A minibinder for the transcriptional regulator MraZ

The target is the transcriptional regulator MraZ from Nitrosomonas eutropha.

Target sequence: MFRGSTQLNLDSKGRLAIPAKYRNELFANCGGNIVVTADPSRCLLIYPQPVWEPIEKKLSGFSSFNPQIRSLQRLIIGNACDVEMDGSGRILISAPLRQFAGLQKEVVLAGQGEKFELWDMAKWDLEIDTATACKDGDIPPELEGFSL

Starting binder sequence: SPDEAVGRFFVRFLSEELKAQARRQEAAGDPQAAEKLREVDLLSAVILRYGEFTAETVDDVQAVLEVPEDEQVDAGLELIRRLMREAKRARQ

This is the structural model for those sequences.
């Protein structure tokens, strides 16, 4: 179970050092075998391979002529990359995926249960501001009484 | 679960599609588009952080995406509001 967020830097080759607190669980779950893919919100998703496999199977099993649904499948499945964590706990984020997510040097690795999200630092700050913005201005009726 | 993860992908995708559509409607002069954009943005952020999704969620998003594109913002907001009420009830 991955939780919490960590500010990290990508190296010049696009490698990300996985924080030591997650490495034992990643080795236990997947032997360092990881899948990185794109998300519609322009972040990257990082899964242990055994967690990813049933998700990919279910998503690829949709048969739809709707172009929007096929676009979603291409985004998530078509960008999925198998990566192996090295002996120093680093993974390579490919240049196309770094470009998709707009990753600069400073990034945030956010634990999200069985997976991670990887965000550009500035985008992460914006995402947090949006999720907590229910105090700003007019609040939709559905948010009234919602406990955050 | 794979059902929750796939449902979550569909909701994230729907949210981004609806925001893009609402932005286009605002640029075209629709007087209600800015409020709809704000509502999609706020409610989807909350349900994606606190909500849980199912295989039924996938069916619901597919139904929204099957209506004409110029009706999807309104249909999508109805779904998002329902998901918000479910998330609210689950946290009581």
């Amino acid at each position: 179970m991955f939780r919490g967020s960590t500010q990290l830097n990508l190296d010049s080759k696009g490698r990300l050092a996985i924080p030591a607190k997650y490495r034992n669980e990643l080795f236990a779950n997947c032997g360092g075998n990881i899948v990185v893919t794109a998300d519609p919100s322009r972040c990257l998703l990082i899964y242990p391979q055994p967690v990813w496999e049933p998700i990919e199977k279910k998503l690829s099993g949709f048969s739809s002529f709707n172009p929007q649904i096929r676009s979603l499948q291409r985004l998530i499945i078509g960008n999925a990359c198998d990566v192996e964590m090295d002996g120093s706990g680093r993974i390579l984020i490919s240049a196309p995926l770094r470009q998709f997510a707009g990753l600069q040097k400073e990034v945030v690795l956010a634990g999200q249960g069985e997976k991670f999200e990887l965000w550009d630092m500035a985008k992460w700050d914006l995402e947090i501001d949006t999720a907590t913005a229910c105090k700003d201005g007019d609040i939709p009726p559905e948010l009234e009484g919602f406990s955050l | 679960s794979p059902d929750e993860a796939v449902g979550r992908f569909f909701v994230r995708f729907l949210s981004e599609e609806l925001k893009a559509q609402a932005r286009r409607q605002e640029a075209a002069g629709d007087p209600q588009a800015a409020e709809k954009l704000r509502e999609v943005d706020l409610l989807s952020a909350v349900i994606l952080r606190y909500g849980e999704f199912t295989a039924e969620t996938v069916d619901d998003v597919q139904a929204v995406l099957e209506v004409p594109e110029d009706e999807q913002v309104d249909a999508g907001l109805e779904l998002i509001r329902r998901l918000m009420r479910e998330a609210k009830r689950a946290r009581q």

None of these binders has been made or tested, and all structures and binding effects are predictions.

The model suggests that the first trial, Y50H/M84L, leaves affinity about where it was. In helix 2, His50 keeps the tyrosine's contact with target Phe146 but exchanges Leu148 for Ser147, whose backbone it hydrogen-bonds. In helix 4, Leu84 still meets target Leu143 and Phe146 but loses Glu142. Gains and losses may cancel, and the starting design remains the current lead.

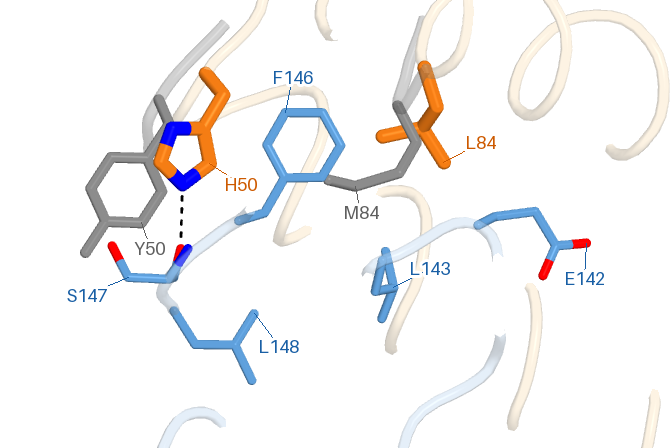
Y50H/M84L near target Glu142, Phe146 and Ser147, with old side chains gray, new ones orange and target residues blue. Dashes in these pictures mark polar contacts in a single prediction; only those that persist from model to model count as bonds in the text.

Against the current lead, F9M is predicted to give a better binder. Phe9, in helix 1, lies against target Leu45, Trp52 and Ile76, whereas methionine meets Tyr47, Ile55 and Ile76. A flexible chain may fit this hydrophobic patch better than a rigid ring does. F9M is carried forward.

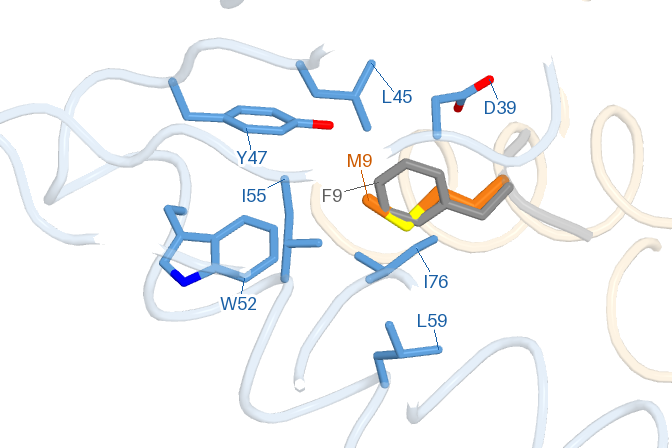
F9M among target Leu45, Tyr47, Trp52, Ile55 and Ile76.

Following Y50V, predicted binding is essentially unaltered. Valine rests on target Phe146 as tyrosine does, which suggests that this contact requires neither the ring nor the hydroxyl. The binder keeps Tyr50.

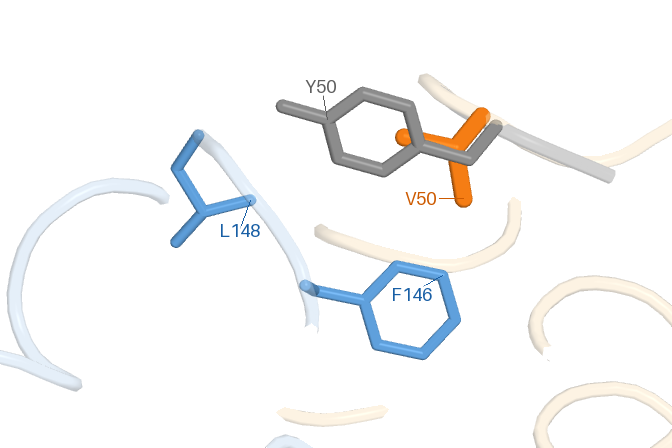
Y50V beside target Phe146 and Leu148.

The D41T variant is assessed next, and its modelled binding is on par with that of the current lead. Either residue at this helix 2 position only grazes target Thr130, so removing the charge probably matters little. The mutation is set aside.

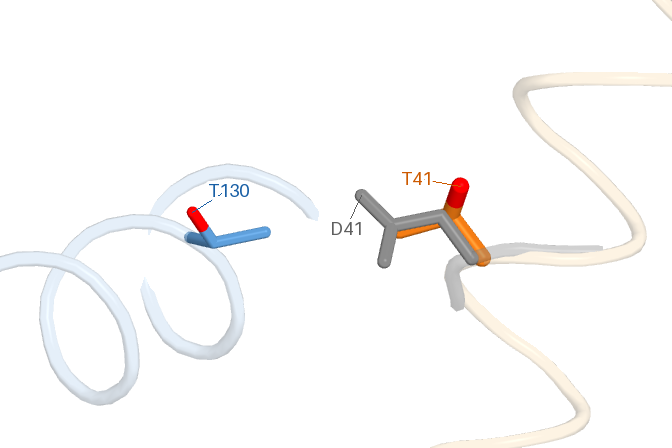
D41T near target Thr130.

The model suggests that V58A raises affinity slightly. Both valine and alanine, in helix 3, touch target Phe62, and binder Phe10 gains a contact with target Leu59. The smaller side chain may let the neighbouring hydrophobic surfaces settle together. This variant becomes the current lead.

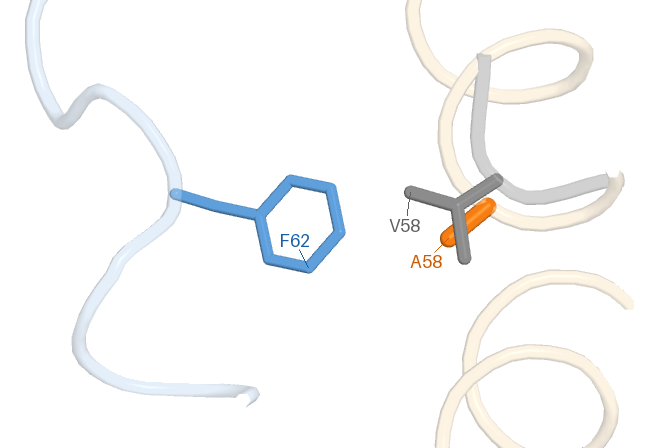
V58A beside target Phe62.

Against that lead, E66A/A87V is predicted to make a slightly better binder. Position 66, in helix 3, hardly reaches target Asn66 before or after, while position 87, in helix 4, stays against target Phe146. Valine offers that ring more nonpolar surface, a plausible benefit, but neither mutation is tried alone. Both are carried forward.

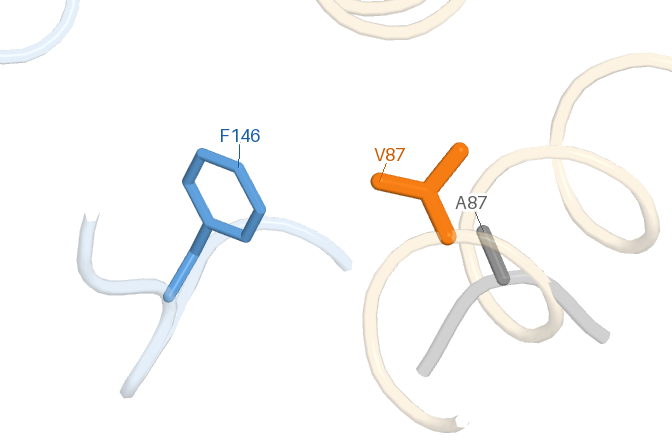
A87V beside target Phe146.

With R91T, computed binding stays much the same. Arg91, at the end of helix 4, lies on target Phe146 and Leu148 and hydrogen-bonds to the backbone of Ser147 and Leu148. Threonine scarcely reaches this segment. New hydrogen bonds elsewhere, including one from binder Arg12 to target Ser41, may compensate. The current lead retains Arg91.

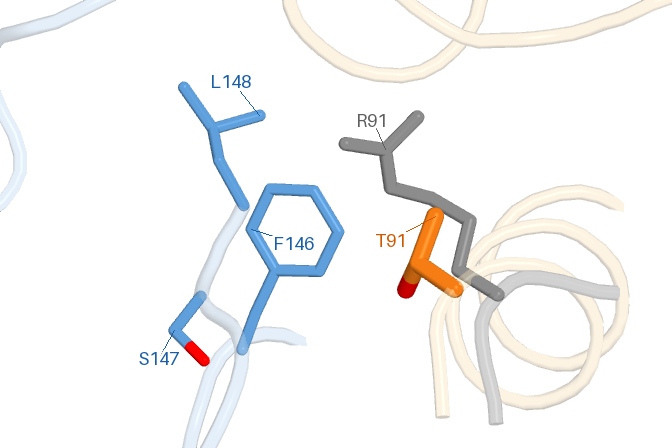
R91T near target Phe146, Ser147 and Leu148.

For the R12T/E17Q variant, predicted binding is slightly stronger than that of the current lead. In helix 1, the salt bridges from Arg12 to target Asp39 and Glu117 give way to threonine resting against Pro40 and Ser41. Binder Gln17 preserves the glutamate's hydrogen bond to target Gln68. A compact contact may be worth more here than ion pairs, which carry a cost in shed water, although this trial cannot separate the two mutations. Both join the current lead.

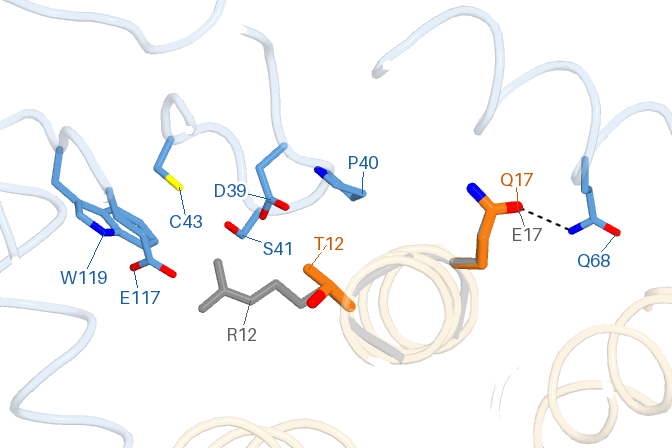
R12T/E17Q with target Asp39, Pro40, Ser41, Gln68 and Glu117.

The model suggests that Q72I leaves affinity roughly where it was. Gln72, in helix 4, hydrogen-bonds to target Gln68, which isoleucine only brushes. Either that bond contributes little or gains elsewhere offset it, among them a salt bridge from binder Arg85 to target Glu142. The mutation is not kept.

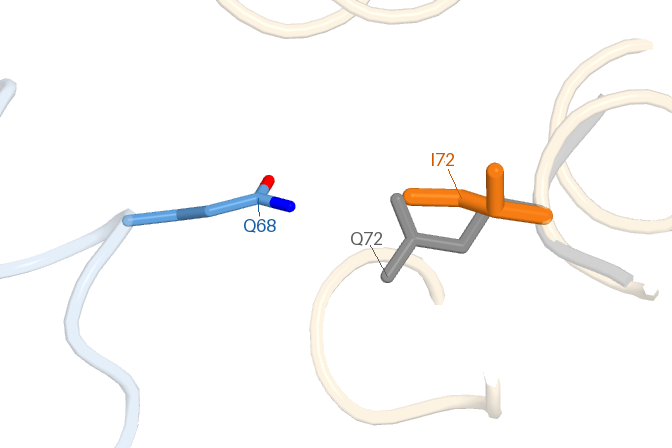
Q72I near target Gln68.

Compared with the current lead, the reversion Q17E is predicted to give an equivalent binder. Amide and carboxylate each hydrogen-bond to target Gln68. This points tentatively to R12T as the source of the slight gain from R12T/E17Q. The binder keeps Gln17.

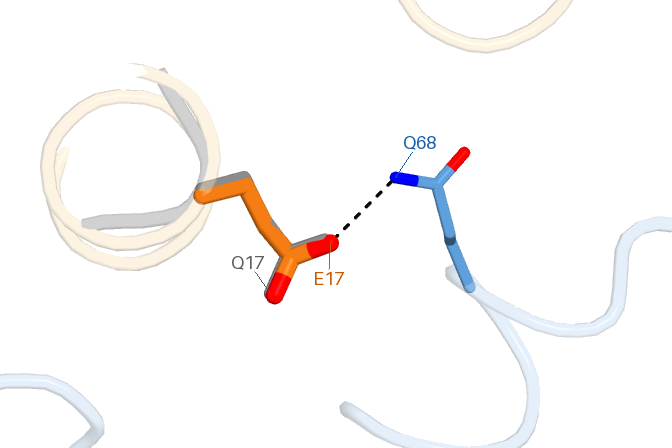
Q17E beside target Gln68.

Following Q72H/R81K, both in helix 4, modelled binding is about the same. Histidine gives up the hydrogen bond to target Gln68, again suggesting that it is dispensable. Lysine conserves the positive charge and reproduces the arginine's packing and salt bridge with target Glu142. Neither mutation is adopted.

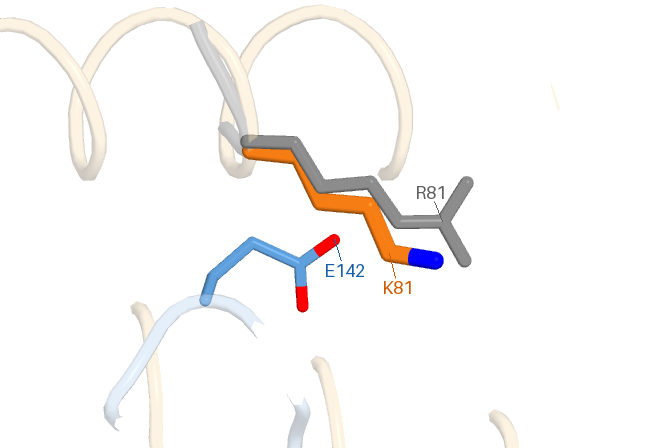
R81K beside target Glu142.

The S1G/Q62A variant has predicted binding level with that of the current lead. At the binder's amino terminus, serine only skims target Glu114, while glycine hydrogen-bonds to it through the backbone. In helix 3, Ala62 loses the glutamine's contact with target Phe62 and hardly meets Ile69. The effects may balance or both be small, and the pair is dropped.

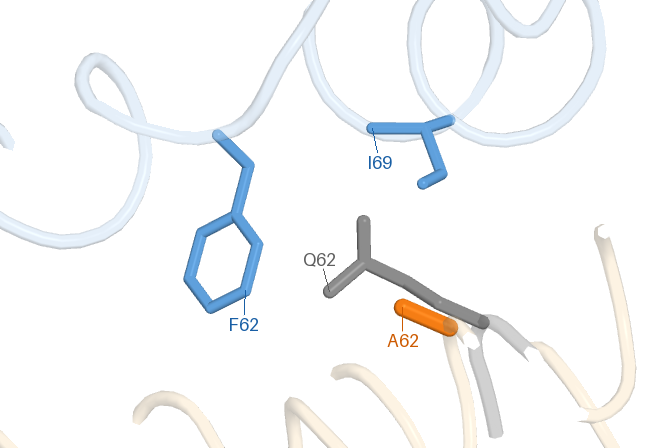
Q62A near target Phe62 and Ile69.

The model suggests that L65F makes little difference to affinity. Leu65, in helix 3, contacts target Gln68 and forms a backbone hydrogen bond to target Asn66. Phenylalanine spans Gln68 and Ile69 but lacks that bond, apparently an even exchange. The leucine stays.

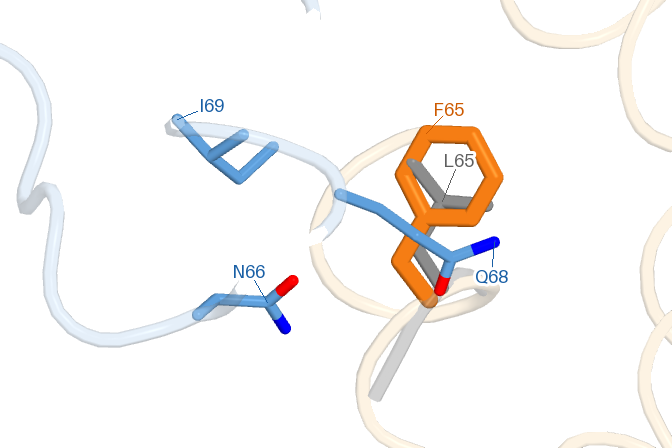
L65F with target Asn66, Gln68 and Ile69.

Against the current lead, R85Y is expected to bind no better and no worse. Arg85, in helix 4, makes only glancing contact with target Glu142, and tyrosine finds no lasting partner, so little seems to be at stake. The current lead stands.

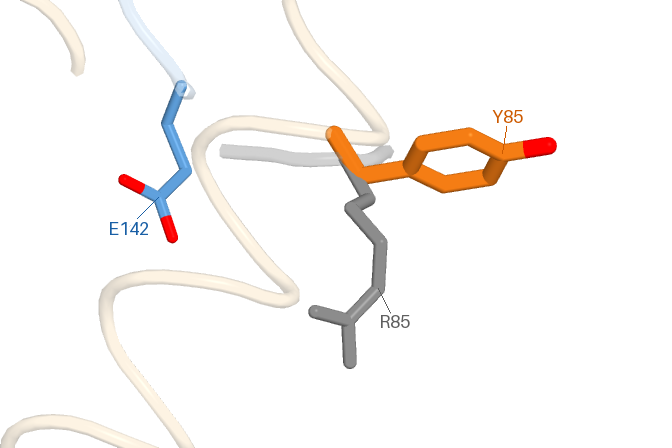
R85Y near target Glu142.

After A66N, predicted binding is practically unaltered. The new asparagine hydrogen-bonds to target Asn66, which alanine scarcely touches. Such a bond may merely replace bonds to water, and binder Phe10 meanwhile loses contact with target Ile69. The alanine is retained.

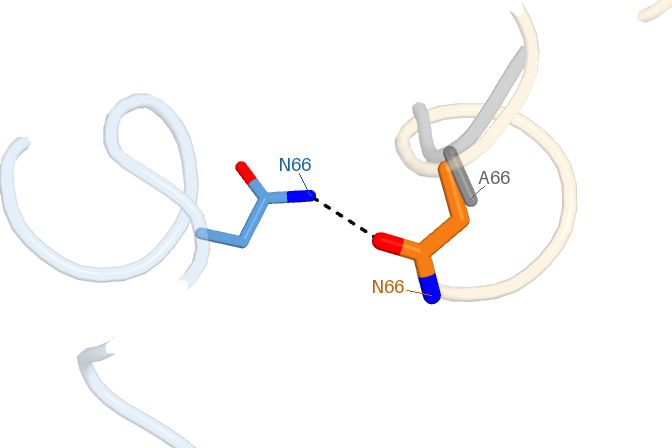
A66N beside target Asn66.

For the E56Q variant, computed binding is comparable to that of the current lead. Neither side chain at this helix 3 position steadily engages the target. A salt bridge appears between binder Arg85 and target Glu142 without evident benefit, and the mutation is set aside.

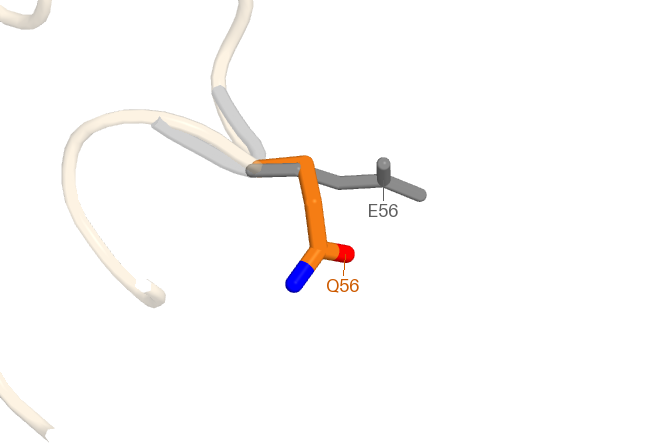
E56Q, with no target residue close enough to be drawn.

The model suggests that Q17S leaves affinity about as before. The shorter serine loses the hydrogen bond to target Gln68, while binder Arg38 trades a bond to the backbone of target Asp138 for a salt bridge with Glu142. The bond from position 17 therefore appears inessential. The glutamine stays.

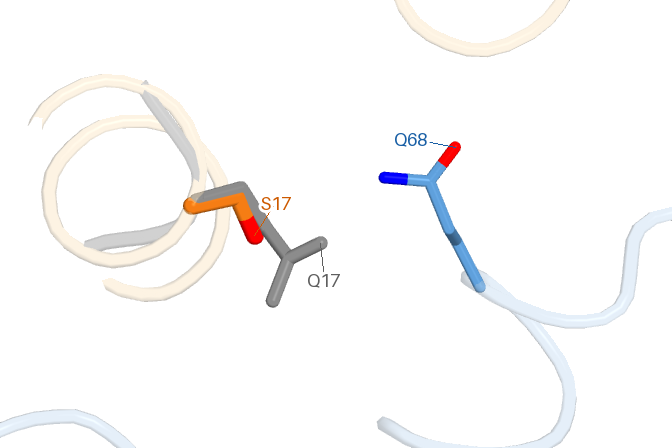
Q17S near target Gln68.

The best design overall carries F9M/R12T/E17Q/V58A/E66A/A87V. It is predicted to bind far better than the starting design, and its interface is modelled with confidence.

Final binder sequence: SPDEAVGRMFVTFLSEQLKAQARRQEAAGDPQAAEKLREVDLLSAVILRYGEFTAETADDVQAVLAVPEDEQVDAGLELIRRLMREVKRARQ

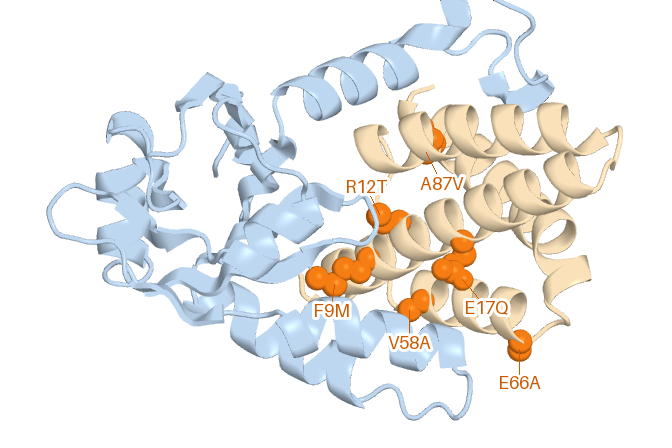
The final complex, with the target pale blue, the binder pale orange and side chains that differ from the start as orange spheres.

The predictions favor a binder that covers two hydrophobic regions of MraZ. On the first, binder Val6, Met9, Phe10 and Phe13 of helix 1 meet a surface that includes target Tyr47, Ile55, Leu59, Phe62, Leu72 and Ile76. Methionine over phenylalanine at position 9 is the clearest preference. Alanine is slightly favored over valine at position 58, beside target Phe62, and a compact threonine probably suits position 12, against target Pro40 and Ser41.

On the second, binder Leu42, Leu43, Val46, Tyr50, Met84 and Val87 of helices 2 and 4 hold the target's terminal stretch at Pro140, Leu143, Phe146 and Leu148. Binder Arg38, Lys88 and Arg91 hydrogen-bond to its backbone, and Arg81 pairs with target Glu142, as lysine also can. The support for Val87 comes only in combination with Ala66, and position 50 tolerates smaller residues.

The choices to avoid, on these predictions, are a return to the bulkier residues at positions 9 and 58 and reliance on single polar contacts. Adding a hydrogen bond to target Asn66, or removing one to target Gln68, leaves expected affinity about the same, so the fit of side chains against the hydrophobic surfaces appears to matter more.